# Substitutions in a minibinder against an Aquimarina DUF4375 domain-containing protein

The target was a DUF4375 domain-containing protein from Aquimarina.

Target sequence: MRVFGSLLLMIMIMTHNLYAQDMEAIREGFKNASSSELKSDSFLELTERAYQETKTPLMQGYYGVALAVNASFANNIFSKIGDFNKGKKQIDKAISKAKDNIELRMIRLSVQANAPKIAGYYKNIDEDKSFLLSHIDKVEDKELKQFIKGFMENTDVF

Starting minibinder sequence: SEKEKLEKIVRKMIKYLENDESNIKELLEEIEEEEDDDDDDDEDEEEEYEDVLEFYDIVEKVYEKTGDPDEVVEALLEFLDFFENFPDRL

Structure prediction before any mutation:
């Protein structure tokens, strides 16, 4: 019996630590993904794997923004537009599944606030901006709150 | 330059739209002749074809709204500039 109790505790500790490290890595990758092709490719690989393994709306949203950012490094304008459109489709699908997720609203705003109107991806800027402003103080997760506040301080729409 | 290539592509697409042309394969062949063929990547041909169609749809929508080829070129150059100047930090 002691062996089984210790094994269960070790499994719980290992899985908890892996989840916390994964979210920190994803959020850091998000902040730096556009700074180079290498970082963009790494973030896309990370988020694609995270989405495939979890199937959560949040990981779908991160996969979507990874696609949108990586589009800037595609070889030609056709691939840039195609990859960007794949990204926005994933973001929109993710939000349709979890409309009240503040992190997903931040993700959509990060893309829409930087995209030109011709990209056809601007219609939710005011909605998501208002959602972040009205809900940020209600976030109990301190790390998440600080992450989103950092985004809001660095984004010109605020 | 990439901007000069983009302008040529957009103006060819507009000429197809003005002539009421529907043979997208012929348009694709003209665009491929203007692309540098040093990209021998064996990417999915269906995906590349879909990307060009999405681009063509954008050109068509902007041309329908503006009616001015120069405005269409300017709008697509703005789109390219967005990709080239994406913020370093999100």

All structures and binding outcomes described here were predicted computationally, and none was measured.

## F79L

The first candidate, F79L, ranked higher than the starting design. In the binder's fourth helix, F79 had rested against target residues I81, P116, I118 and A119, and leucine retained all of these except P116. The smaller, more flexible side chain may have fitted this aliphatic patch more comfortably than a rigid ring while still keeping it covered. F79L was carried forward.

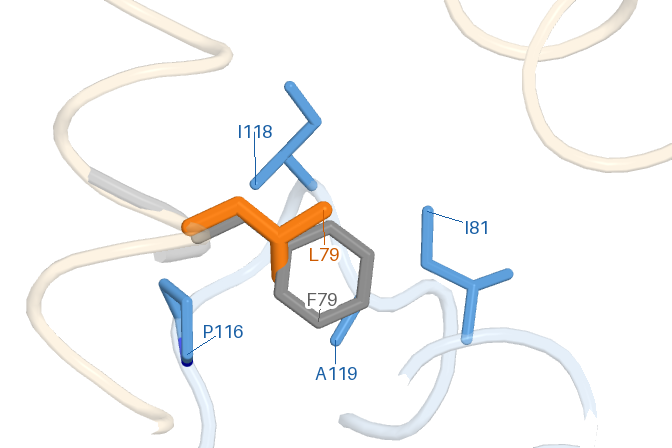
F79L, with the old side chain in gray, the new one in orange, and target residues I81, P116, I118 and A119 in blue. These views use one predicted model apiece and draw its polar contacts as dashes; a bond that most other predictions lack is treated as absent in the text.

## L79I+L90G

Combining L79I with L90G gave a candidate that ranked far lower than the best design so far. L79 had contacted target I81, I118 and A119, while L90, at the binder's C-terminus, had lain against target F30. The altered binder could not be placed reliably on the target, so there were no new contacts to compare. Isoleucine branches close to the backbone and glycine has no side chain to bury, so either substitution could have done harm. Neither was kept.

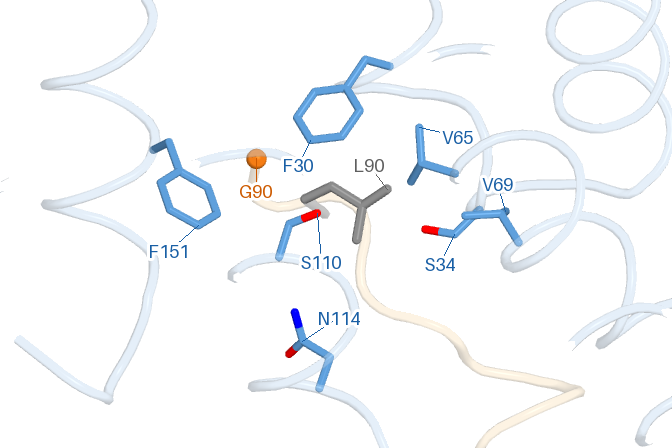
L90G, shown with target residues including F30, S34, V69 and N114.

## F82W+D88K

With F82W+D88K, both in the fourth helix, the design ranked higher. Tryptophan preserved the contacts of F82 with target F84, N114, A115 and P116 and added a hydrogen bond to the N114 backbone. Binder D88 had formed a backbone hydrogen bond with target S34, whereas K88 had no lasting partner. Elsewhere, binder L90 gained a contact with target V69, and binder L76 lost its contact with target I118.

An indole ring offers both a broad nonpolar face and a hydrogen-bond donor, which made W82 a plausible source of the gain, although neither substitution was tested alone. Both joined F79L in the best design so far.

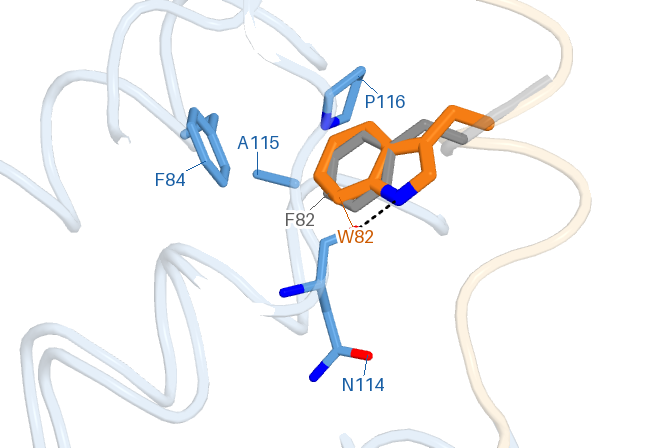
F82W beside target residues F84, N114, A115 and P116.

## L90V

L90V left the ranking essentially unchanged. The terminal leucine had leaned on target V69, while the shorter valine only grazed target F30. The V69 contact therefore seemed to contribute little, as might be expected at a mobile chain end. Leucine was retained.

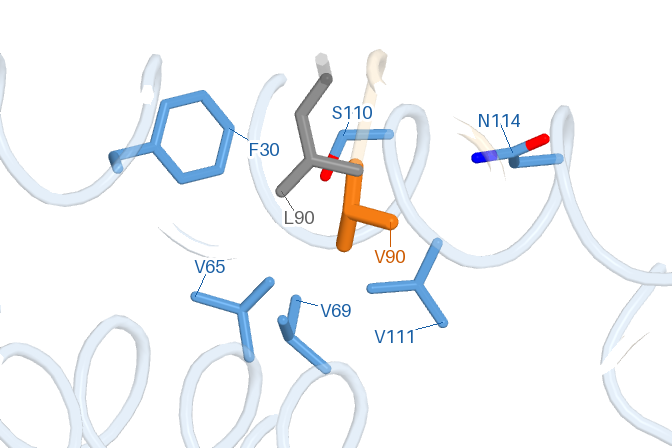
L90V with target residues F30, V65, V69, S110, V111 and N114.

## E47D+L79A

The candidate carrying E47D+L79A ranked far lower and was discarded. In the third helix, E47 had formed a salt bridge with target K86 while lying near the like-charged target D83, and the shorter aspartate engaged neither. Alanine at binder position 79 still touched target I118 but no longer reached I81.

Nearby contacts changed as well: binder W82 lost target F84, and binder F83 lost target A71 and S72. New contacts of binder L76 with target I118, and of binder F86 with target N114 and A115, evidently did not compensate. The cost may have come from the missing salt bridge, looser hydrophobic packing, or both.

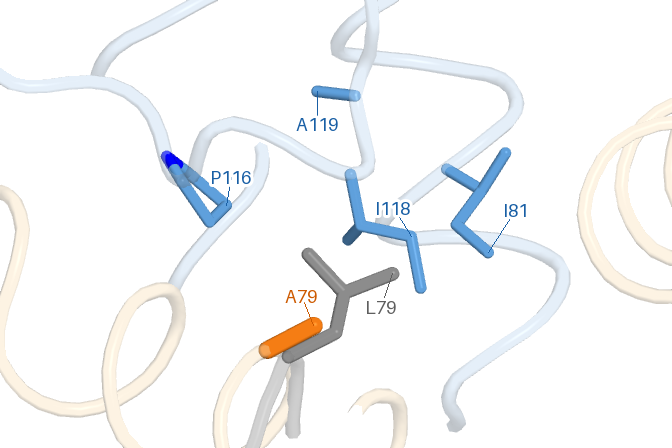
L79A with target residues I81, P116, I118 and A119.

## F86G+L90V

F86G+L90V ranked far lower than the best design so far. F86, in the fourth helix, had covered target V69 and S72, and binder L90 had also met V69. No dependable bound arrangement emerged after the substitutions. Because L90V alone had made little difference in the same design, F86G was the likely cause. Glycine would both remove the aromatic surface and make the helix less stable. The pair was dropped.

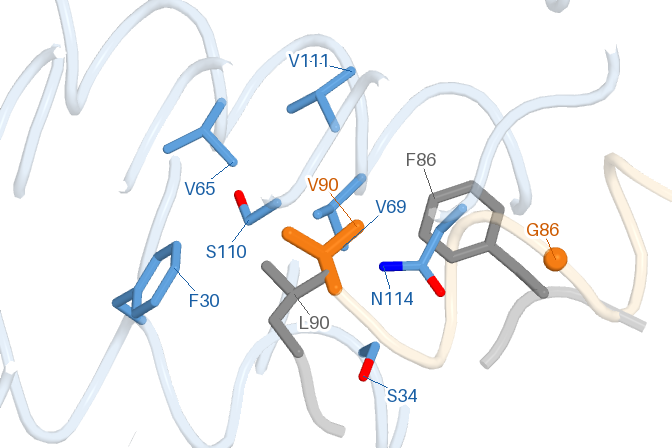
F86G+L90V, with target residues including F30, S34, V69 and N114.

## F55Y+L80V

Introducing F55Y+L80V produced a far lower ranking. F55, in the third helix, had nestled against target I77, F78 and I81, and L80, in the fourth, against target I77 and K80. The position of the new binder on the target was too uncertain to interpret. Tyrosine may have pushed a hydroxyl into nonpolar surroundings, and valine is shorter than leucine and less suited to a helix. Their effects could not be separated, and neither was adopted.

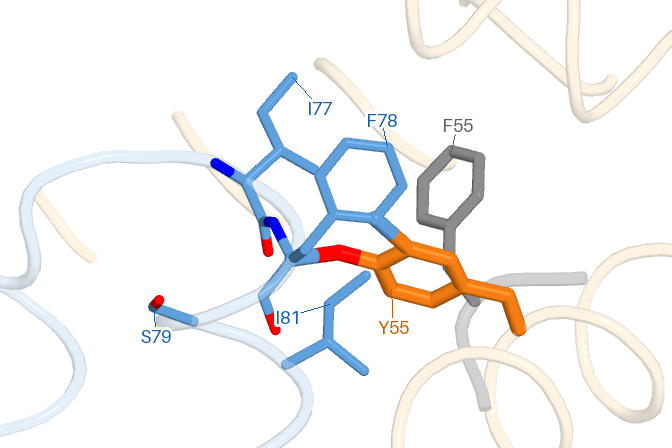
F55Y beside target residues I77, F78, S79 and I81.

## E35D+V52I

The E35D+V52I candidate ranked about level with the best design so far. E35 in the second helix and V52 in the third had both touched target F78. Aspartate gave up that contact, while isoleucine maintained it. The binder surface around this target ring appeared to tolerate small changes in size, although opposing effects could have cancelled. The substitutions were not carried forward.

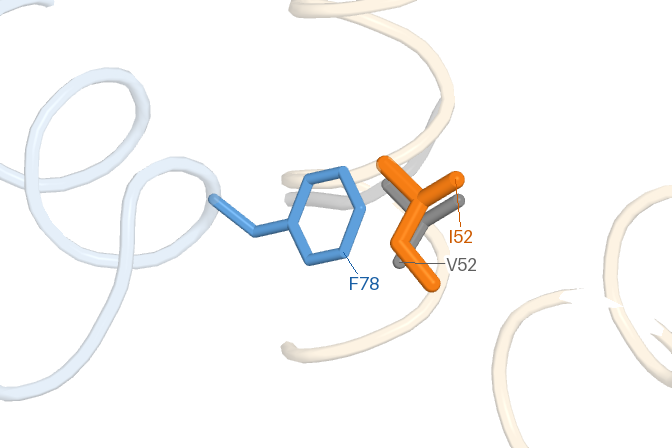
V52I next to target residue F78.

## D51N+E54Q

D51N+E54Q, which turned two acids of the third helix into amides, ranked higher. The contacts did not explain the gain: N51 lay against target F78 as D51 had, and Q54 kept both the hydrogen bond and the close packing of E54 with target N85. Neutral amides generally cost less to withdraw from water than carboxylates, and they may also have eased repulsion within this very acidic helix. Both substitutions entered the best design so far, with their separate shares unknown.

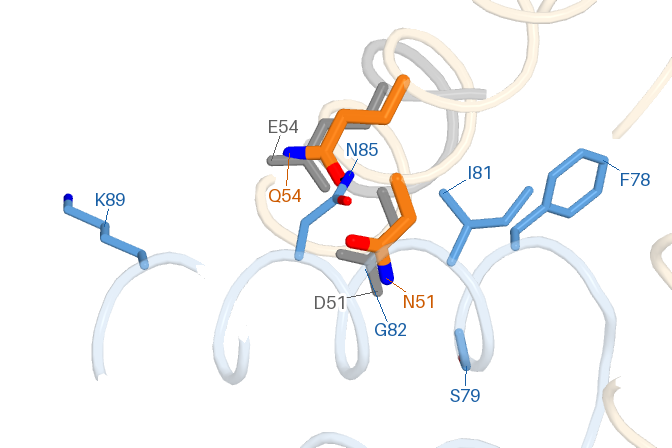
D51N+E54Q with target residues F78, S79, I81, G82, N85 and K89.

## R89S

The ranking hardly moved with R89S. Near the end of the fourth helix, arginine had only brushed target N114, and serine formed a backbone hydrogen bond with the same residue. A bond at the edge of an interface competes with water, which may be why it brought no clear benefit. R89 stayed in place.

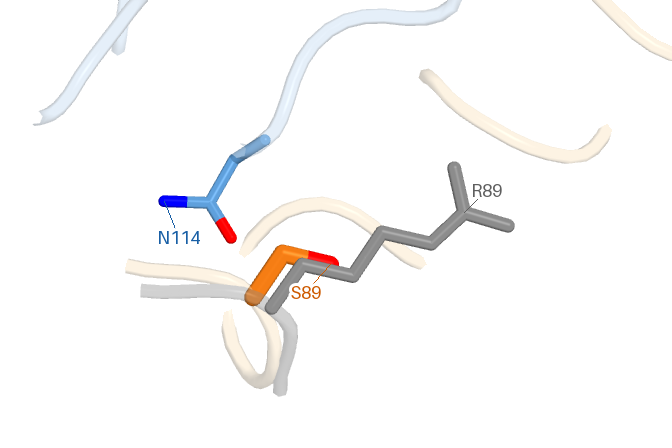
R89S next to target residue N114.

## F55Q

On its own, F55Q ranked far lower and was rejected. Phenylalanine had spanned target I77, F78 and I81, whereas glutamine reached only F78. Binder V62 also lost target I118, although binder M13 gained a contact with target F78. A polar amide was probably a poor cover for this hydrophobic cluster, a reading also consistent with the earlier candidate containing F55Y.

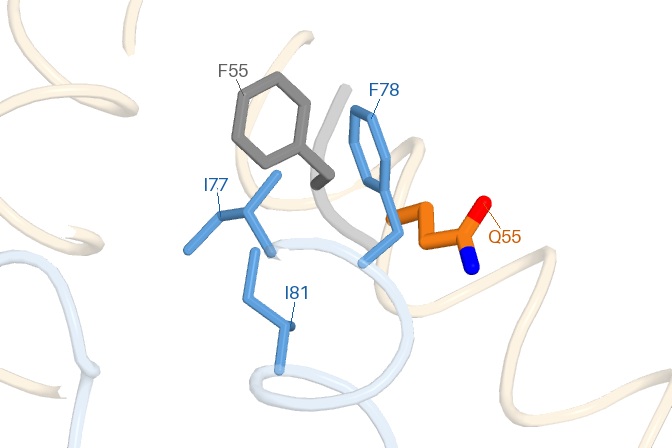
F55Q with target residues I77, F78 and I81.

## F83D+R89N

Pairing F83D with R89N ranked lower than the best design so far. From the fourth helix, F83 had sat among target A71, S72, I77, K80, I81 and F84, but aspartate met only S72 and F73. Binder N89 made glancing contacts with target K31, N32 and S34 in place of the equally faint one between R89 and target N114.

The surrounding interface adjusted. Binder L79 gained target P116, and W82 gained target S72 and K80 but lost its hydrogen bond to N114. Binder F55 and L80 lost target I81 and K80, respectively. Placing a charge in a largely nonpolar pocket was the more plausible cause, though it was not isolated. Neither substitution was kept.

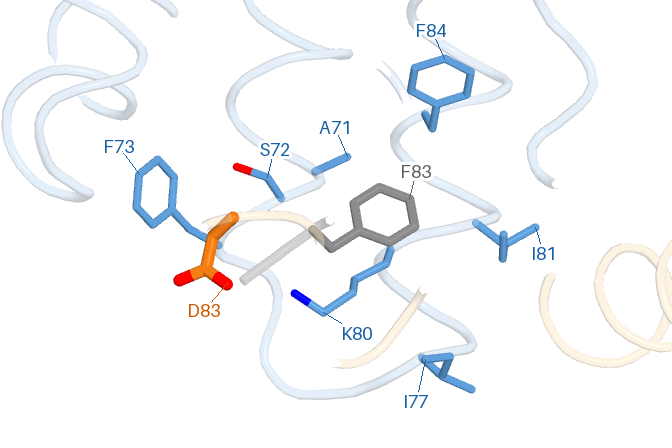
F83D among target residues A71, S72, F73, I77, K80, I81 and F84.

## L79T+E84R

A far lower ranking followed L79T+E84R, both in the fourth helix. Threonine still met target I118, as leucine had, and binder position 84 exchanged a marginal contact with target K80 for one with S34. The binder as a whole shifted, however. Its E2 formed a salt bridge with target K80, its M13 reached target F78, and its N51 hydrogen-bonded to the F78 backbone. Meanwhile, binder Q54 and V62 lost their packing against target N85 and I118, respectively, and W82 lost its bond to target N114.

Either the small, polar threonine or the charge reversal could have driven this movement. The candidate was set aside.

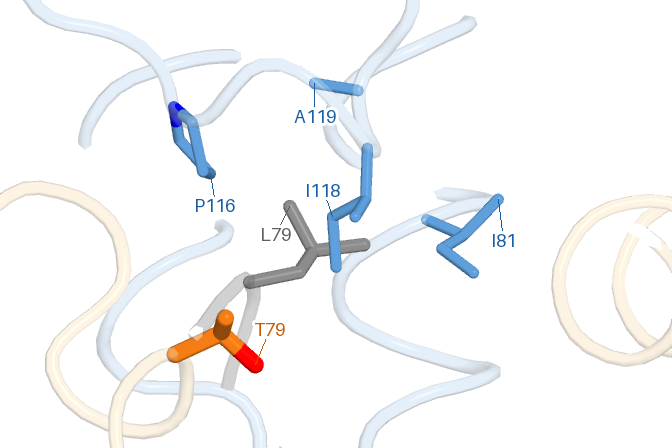
L79T with target residues I81, P116, I118 and A119.

## Y16A+D41N

Y16A+D41N made no appreciable difference to the ranking. Neither binder position 16, in the first helix, nor position 41, in a loop, had a persistent contact with the target before or after, which probably accounted for the tolerance. The best design so far was unchanged.

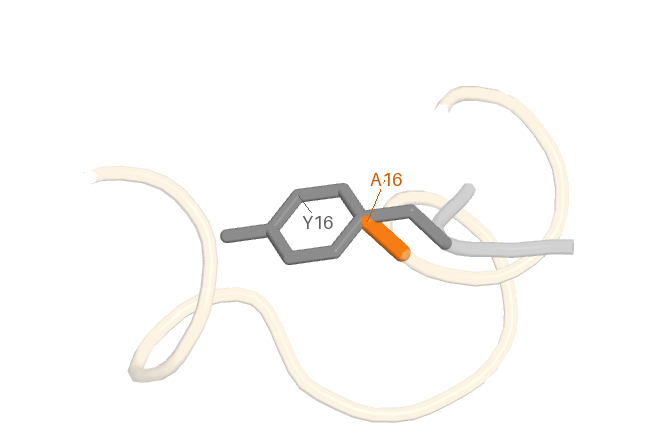
Y16A, with no target residue close enough to be drawn.

## L90M

The L90M candidate ranked about the same as the best design so far. In that design, L90 had only skimmed target S34, V69, S110 and N114. Methionine settled against target F30, S34 and V69, and binder P87 gained a contact with target F73. As with valine, altered packing at the chain end seemed to matter little, and the substitution was not retained.

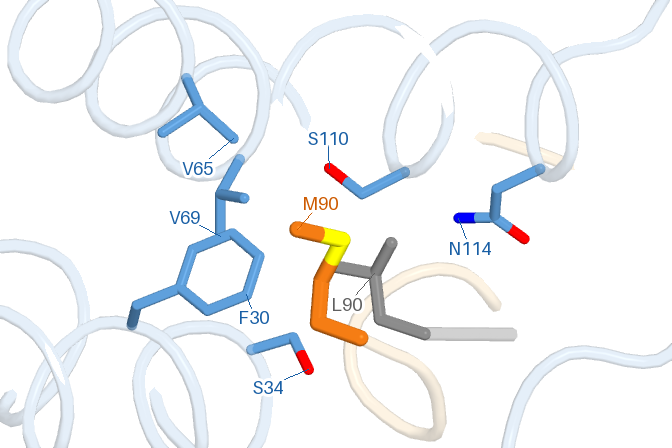
L90M with target residues F30, S34, V65, V69, S110 and N114.

## D51N+E54Q+F79L+F82W+D88K

The best design overall carried D51N+E54Q+F79L+F82W+D88K. It ranked far higher than the starting design, and its interface was predicted with confidence.

Final sequence: SEKEKLEKIVRKMIKYLENDESNIKELLEEIEEEEDDDDDDDEDEEEEYENVLQFYDIVEKVYEKTGDPDEVVEALLELLDWFENFPKRL

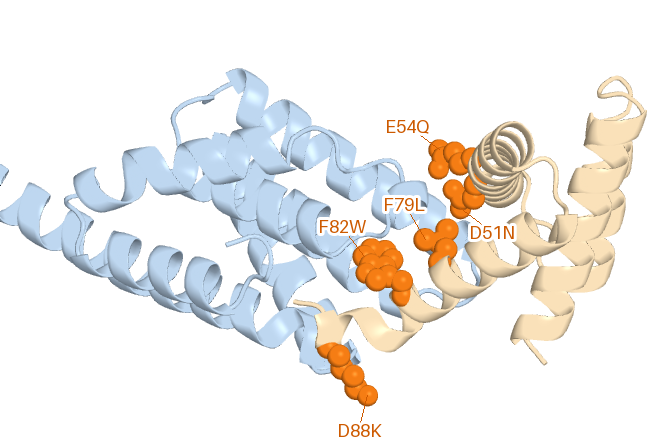
The whole final complex, with the target in pale blue, the binder in pale orange, and side chains that differ from the start as orange spheres.

Taken together, the predictions favored a hydrophobic face on the binder's third and fourth helices, covering target I77, F78, I81, F84 and I118. Single substitutions supported phenylalanine over glutamine at binder position 55 and leucine over phenylalanine at 79. Paired substitutions pointed, less directly, to phenylalanine at 83 and 86 and to tryptophan at 82, where it could bond to the backbone of target N114. Beside this core, the neutral amides N51 and Q54 were jointly preferred to acids. Binder L80 and the salt-bridging E47 seemed worth preserving, though neither was tested alone.

The predictions disfavored candidates that put polar or charged groups at binder positions 55 or 83, glycine at 86, or a small or β-branched residue at 79, with most of this evidence coming from pairs. Serine at 89 and other hydrophobic residues at 90 were tolerated but offered no clear gain. What the predictions favored most was an intact, well-fitted nonpolar core with neutral polar groups alongside it.